Client: The target is a HIRAN domain-containing protein from Fibrobacter: MTTELVNAGTAGGMLALLHGEGGLSIPVPFARSIRLLDSFVTGTFFVKGIESLAQKLREGDRLTLLREPDNRYDRYAIVVKDGAGNKLGYIPRKNNIVLANLMDAGKSIYATLTGKSSAYSSVNLSIGIFMEE

The starting minibinder is: QNLDGLSDDELREMARRLIRRLLRKMTGVEASSDEIEDGLYGLMVYEDGDPKAAVRFLQRMLQ

Consultant: The structures and binding changes described here are computed predictions, not experimental observations.

Client: Is D38E in the binder harmful or helpful?

Consultant: Neither, apparently: predicted binding is about the same as for the starting design. In the binder's second helix, Asp38 rests against target Phe40 and hydrogen-bonds to target Thr42 through both side chain and backbone. Glutamate loses the backbone bond but keeps the other contacts, which suggests the site tolerates a longer acidic side chain. Asp38 stays.

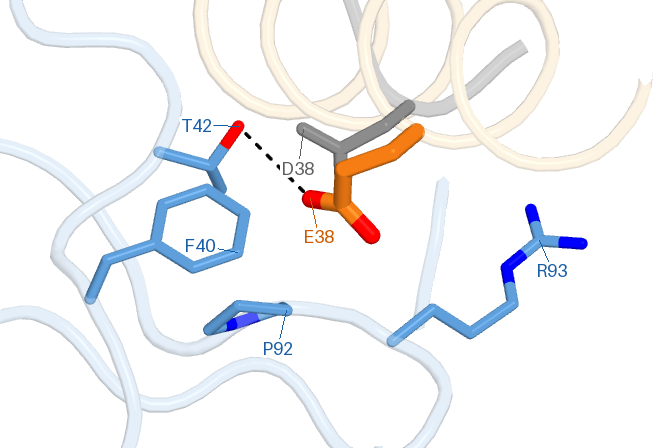
D38E with target Phe40, Thr42, Pro92 and Arg93, showing the old side chain in gray, the new one in orange and target residues in blue. Only one of the repeated predictions is pictured each time, with dashes for its possible hydrogen bonds; the text follows the consensus of the predictions, so the two can differ.

Client: If the Y41H variant were made, would it lose grip on the target?

Consultant: Yes, its grip is predicted to loosen. Binder Tyr41, also in the second helix, lies against target Thr42, Tyr73, Asp74, Pro92 and Arg93, and hydrogen-bonds to Asp74 and Asn96. The histidine variant cannot be placed reliably, but its smaller ring probably cannot span the same partners. Tyr41 stays.

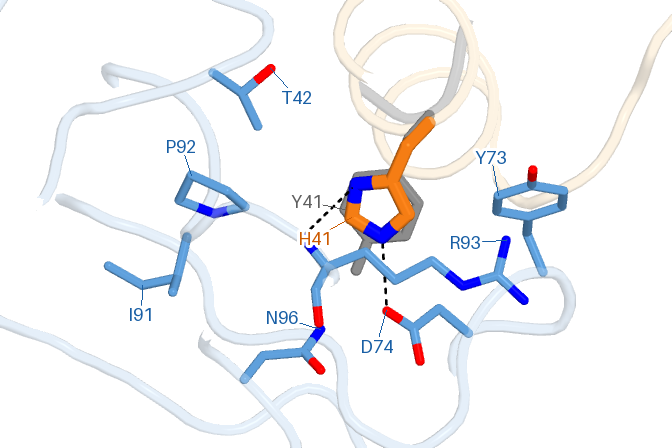
Y41H among target Thr42, Tyr73, Asp74, Arg93 and Asn96.

Client: Does L40F disrupt the binder's association with the target?

Consultant: No, association is predicted to improve. Leu40, in the binder's second helix, has no consistent contact with the target, whereas phenylalanine reaches target Tyr73. The larger, flat side chain plausibly helps bury that aromatic ring. This variant becomes the best design so far.

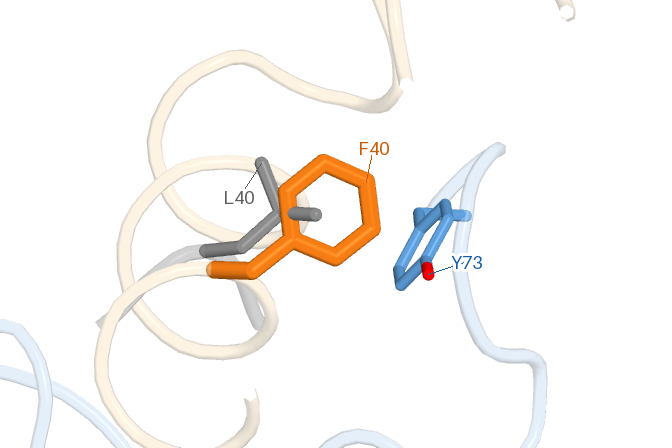
L40F beside target Tyr73.

Client: Does V45W favour binding or disfavour it?

Consultant: It strongly disfavours it in the prediction. Val45, in the binder's second helix, nestles against target Asn71, Tyr73 and Tyr90, and its backbone hydrogen-bonds to Asn71. No dependable bound arrangement emerges with tryptophan, whose double ring is probably too bulky for that space. Val45 stays.

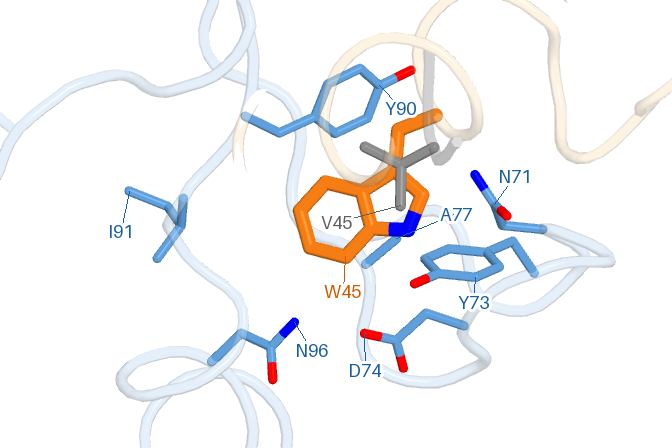
V45W with target Asn71, Tyr73, Asp74, Ala77 and Tyr90.

Client: Does the binder bind the target better with Y41S?

Consultant: No, predicted binding is far worse, and how the variant would sit is uncertain. Serine retains a hydroxyl, but is probably too short to reach target Asp74 and Asn96, and it has no ring to replace tyrosine's broad packing. The binder keeps Tyr41.

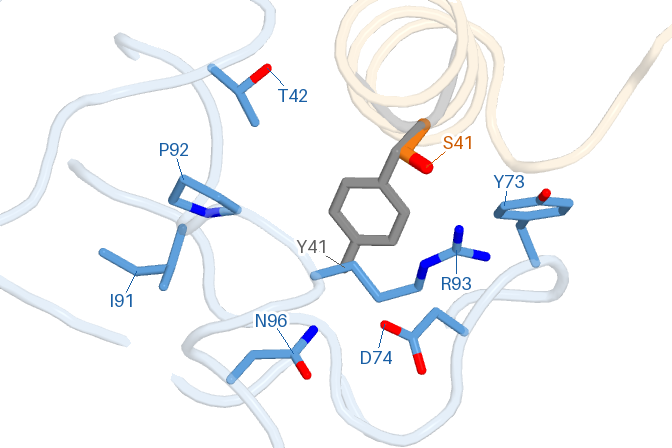
Y41S laid onto the earlier design's pose, with target Tyr73, Asp74, Arg93 and Asn96.

Client: Is M44L/V45S harmful or helpful?

Consultant: Very harmful, the prediction suggests. In the binder's second helix, Met44 touches target Tyr73, while Val45 meets that ring and target Asn71 and Tyr90. The variant has no trustworthy placement. Serine may give up nonpolar packing, and branched leucine may fit less easily than methionine, but their effects cannot be separated. Neither change is kept.

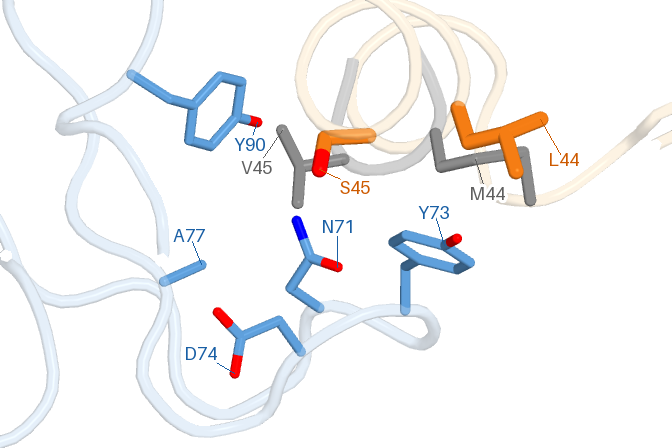
M44L/V45S with target Asn71, Tyr73 and Tyr90.

Client: Would the R12E variant lose grip on the target?

Consultant: No, its modelled grip stays about the same. Position 12 is in the binder's first helix, and neither arginine nor glutamate makes lasting contact with the target. That is probably why even a charge reversal matters little. Arg12 stays.

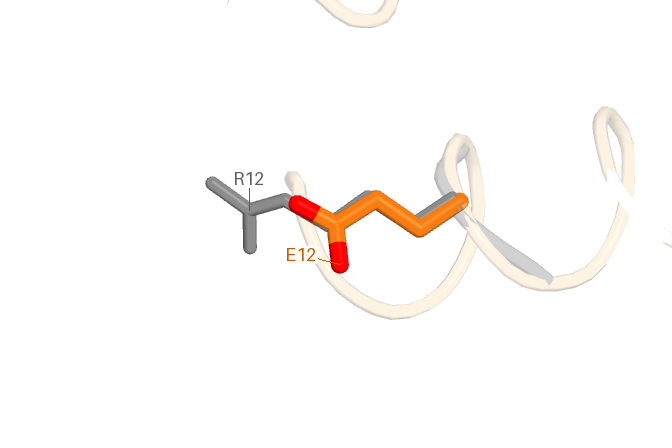
R12E with the old binder laid onto the new pose and no target residue near enough to draw.

Client: Does Y46F disrupt association?

Consultant: No, predicted association is essentially unaffected. Tyr46, in the binder's second helix, contacts target Phe46, Val47 and Lys87 and hydrogen-bonds to the backbone of target Phe46. Phenylalanine gives up that bond, retains the packing and adds target Tyr90, so the hydroxyl seems dispensable. The change is not carried forward.

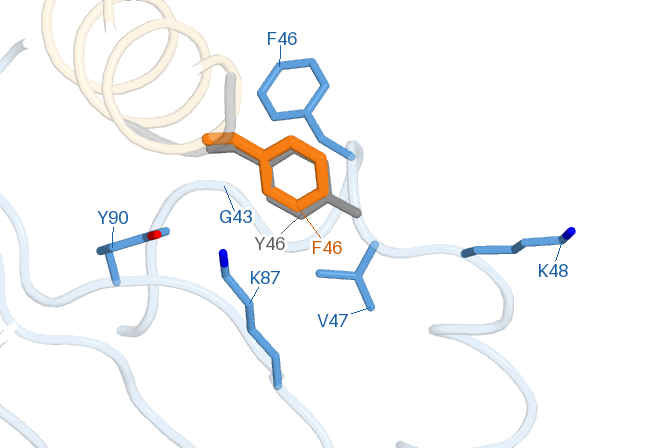
Y46F with target Phe46, Val47, Lys87 and Tyr90.

Client: Does M44D favour binding or disfavour it?

Consultant: It is predicted to disfavour it heavily. Binder Met44 offers target Tyr73 a flexible, nonpolar surface. Aspartate is short, charged and costly to remove from water, so it is likely a poor substitute, though the variant's own contacts remain uncertain. Met44 stays.

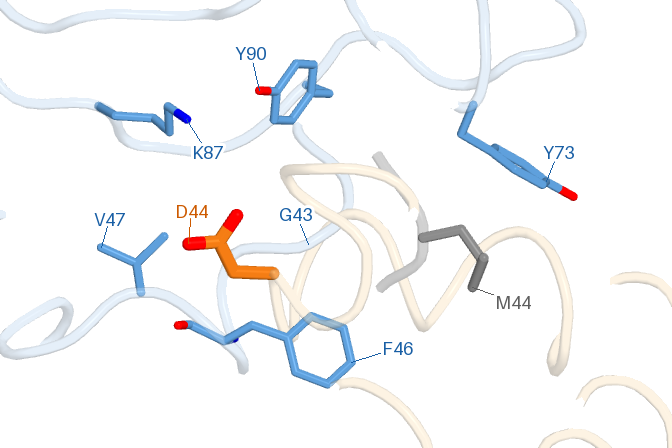
M44D laid onto the earlier design's pose, with target Phe46, Tyr73 and Tyr90.

Client: Does the binder bind better with Y41W/Y46G?

Consultant: No, far worse by prediction, with no reliable bound structure. Tryptophan at binder position 41 lacks the hydroxyl suited to target Asp74 and Asn96. Glycine at 46 removes the side chain lying against target Phe46, Val47 and Lys87, and may weaken the helix. Either or both could be responsible, and neither is kept.

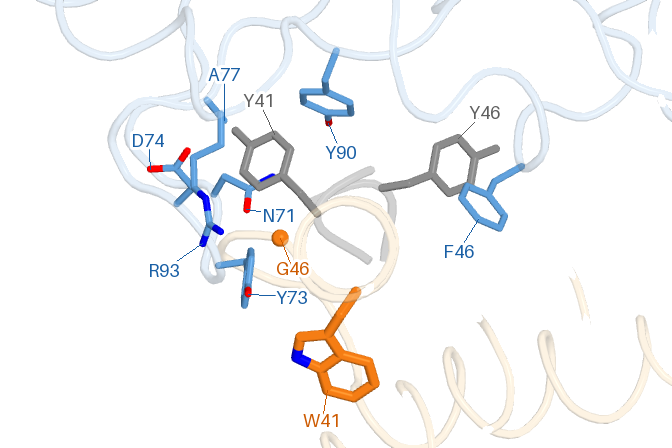
Y41W/Y46G laid onto the earlier design's pose, with target Phe46, Tyr73, Asp74, Tyr90 and Arg93.

Client: Is G39E harmful or helpful?

Consultant: Very helpful, according to the prediction. Gly39, in the binder's second helix, only grazes target Phe46. Glutamate hydrogen-bonds to the backbone of target Gly43 and lies against target Phe45. Elsewhere, binder Met26 gains contact with target Ser122, while binder Tyr41 loses target Thr42.

Glutamate probably suits this spot because its carboxylate can accept a backbone hydrogen bond while its carbon stem covers an aromatic surface. It also favours a helix more than glycine does. G39E joins L40F in the best design so far.

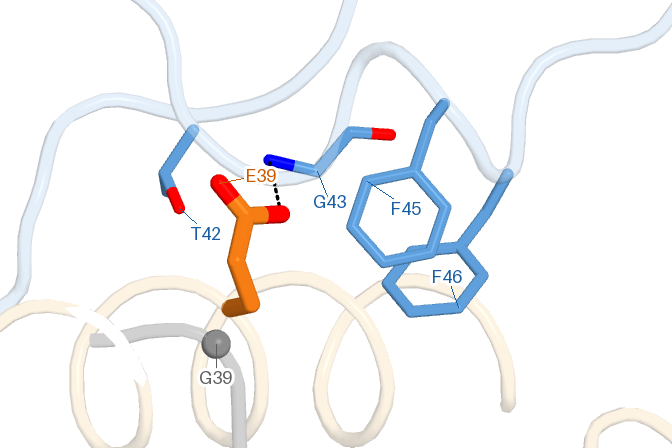
G39E with target Thr42, Gly43, Phe45 and Phe46.

Client: If the Y46M variant were made, would it lose grip?

Consultant: No, its grip is expected to tighten. Binder Tyr46 now touches target Val47, Lys87 and Tyr90; methionine keeps Val47 and Tyr90 and exchanges Lys87 for target Gly43 and Phe46. A flexible chain may follow this surface better than a rigid ring.

The effect spreads: binder Ile19 and Glu39 gain target Phe46, binder Leu22 and Met61 leave target Phe45, and binder Met26 leaves target Ser122. Y46M is carried forward.

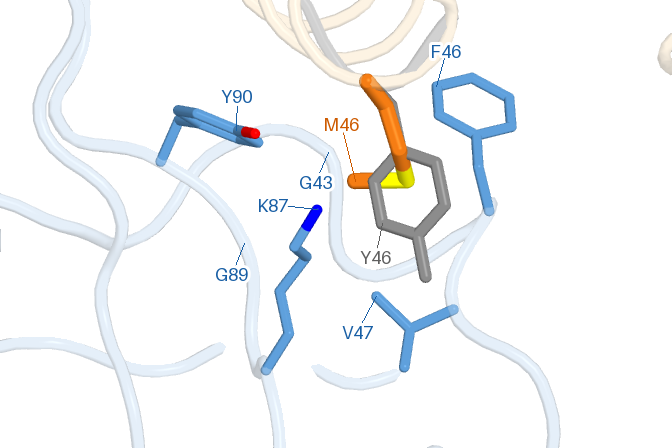
Y46M with target Gly43, Phe46, Val47, Lys87 and Tyr90.

Client: Does L23V disrupt association?

Consultant: No, computed association is about the same. Leu23, in the binder's first helix, leans on target Phe45, and so does valine, although binder Glu39 loses a hydrogen bond to target Thr42. Either nonpolar side chain seems adequate for this contact. Leu23 stays.

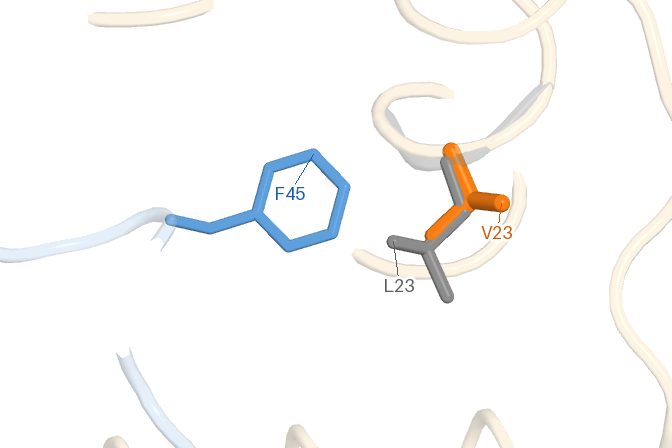
L23V beside target Phe45.

Client: Does D38Y/M46Y favour binding or disfavour it?

Consultant: It strongly disfavours predicted binding. Binder Asp38 contacts target Phe40 and, in this design, forms a salt bridge with target Lys94. Tyrosine loses both, settling against target Thr42 and Pro92 while retaining the backbone bond to Thr42. At binder position 46, tyrosine trades target Gly43 and Tyr90 for Lys87. In the first helix, binder Ile19, Leu23 and Met26 lose contacts, while Leu22 regains target Phe45.

Undoing Y46M probably costs something, and removing the acid may too, but D38Y is not seen alone. Neither change is kept.

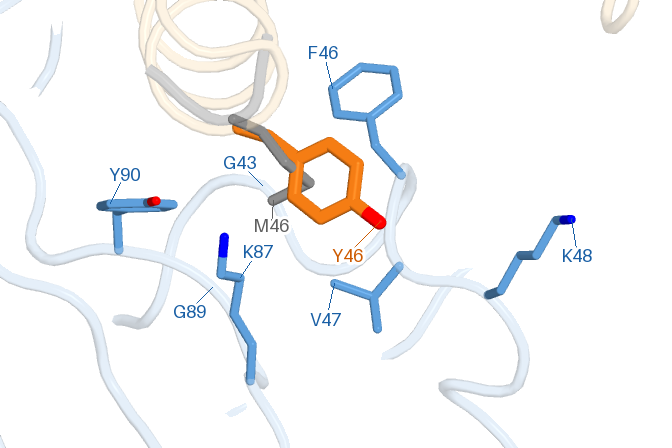
M46Y with target Gly43, Phe46, Val47, Lys87 and Tyr90.

Client: Does the binder bind better with V45L?

Consultant: No, about the same in the model. Leucine preserves valine's contacts and also reaches target Asp74 and Ala77. However, binder Asp38 loses its salt bridge to target Lys94, and binder Glu39 its hydrogen bond to target Thr42, so gains and losses may cancel. The site seems to accept a little extra bulk, though not tryptophan's. Val45 stays.

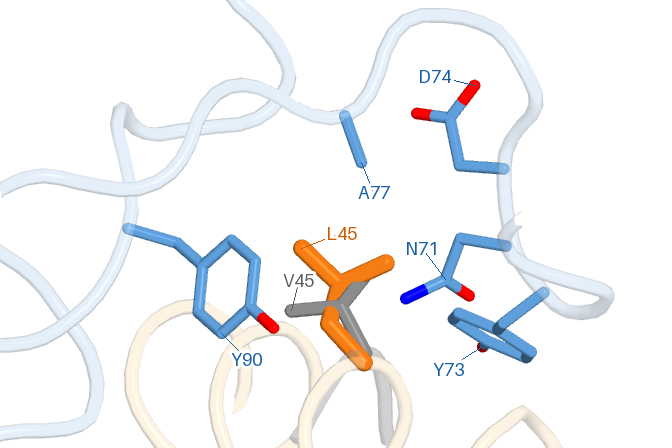
V45L with target Asn71, Tyr73, Asp74, Ala77 and Tyr90.

Client: Is L43W harmful or helpful?

Consultant: Very harmful to predicted binding. Leu43, in the binder's second helix, sits against target Phe46; tryptophan touches both target Phe45 and Phe46. Other contacts appear too, but binder Glu39 loses its bond to the target Gly43 backbone, binder Ile19 loses target Phe46, and binder Met26 loses packing with target Ser121. The large ring may displace its neighbours from more valuable interactions. Leu43 stays.

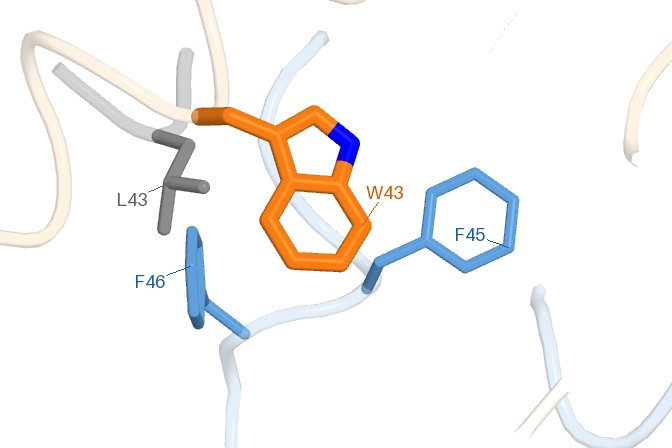
L43W with target Phe45 and Phe46.

Client: Would the G42A/D48N variant lose grip on the target?

Consultant: No, its predicted grip tightens. Gly42, in the binder's second helix, only brushes target Thr42, Gly43 and Tyr90, whereas alanine rests against Thr42. In the following loop, binder Asn48 retains Asp48's packing against target Arg72 and the hydrogen bond to its backbone, but gives up the salt bridge. Binder Thr27 and Val45 gain target Phe45 and Ala77 respectively, while binder Tyr41 and Met46 lose target Pro92 and Val47.

Alanine may fill a small gap and steady the helix, but neither change can be credited alone. Both are kept.

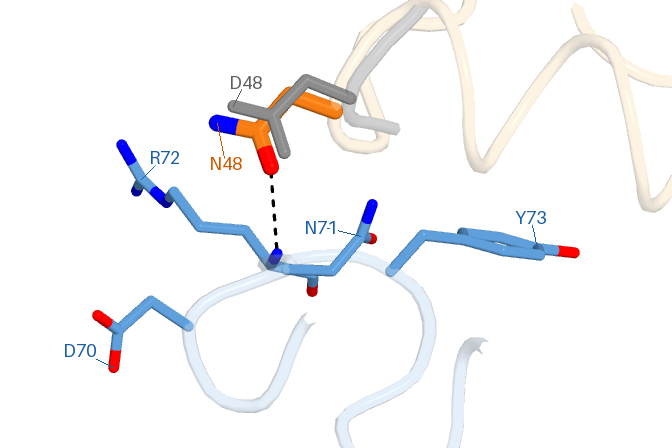
D48N with target Asp70, Asn71, Arg72 and Tyr73.

Client: Which design is best overall?

Consultant: The one carrying G39E/L40F/G42A/Y46M/D48N. It is predicted to bind far better than the start, and its interface is modelled with confidence. Its sequence is: QNLDGLSDDELREMARRLIRRLLRKMTGVEASSDEIEDEFYALMVMENGDPKAAVRFLQRMLQ

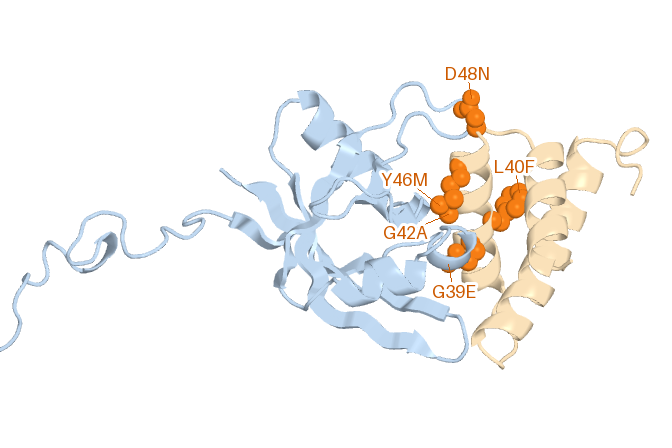
The whole final complex, with the target in pale blue, the binder in pale orange and side chains that differ from the start as orange spheres.

Client: What does this target want from a binder?

Consultant: The predictions favour a helix that covers the target's aromatic patches, Phe45 with Phe46 and Tyr73 with Tyr90, while making hydrogen bonds beside them. On the binder, they favour tyrosine at 41 to reach target Asp74 and Asn96, and glutamate at 39 to meet target Thr42 and the Gly43 backbone. Either acidic residue serves at 38.

Moderately sized nonpolar side chains supply much of the binder's packing: leucine at 43, methionine at 44 and 46, and valine or leucine at 45. Phenylalanine is favoured at 40, although its contact with target Tyr73 does not persist in the final design. Ala42 and Asn48 are favoured as a pair. Binder Ile19, Leu22, Leu23, Met26, Thr27 and Phe57 complete the cover over target Phe45 and Phe46.

The predictions argue against histidine or serine at binder position 41, aspartate at 44, and tryptophan at 43 or 45. Added bulk looks most useful where the binder hardly reaches the target, and risky where it already fits closely.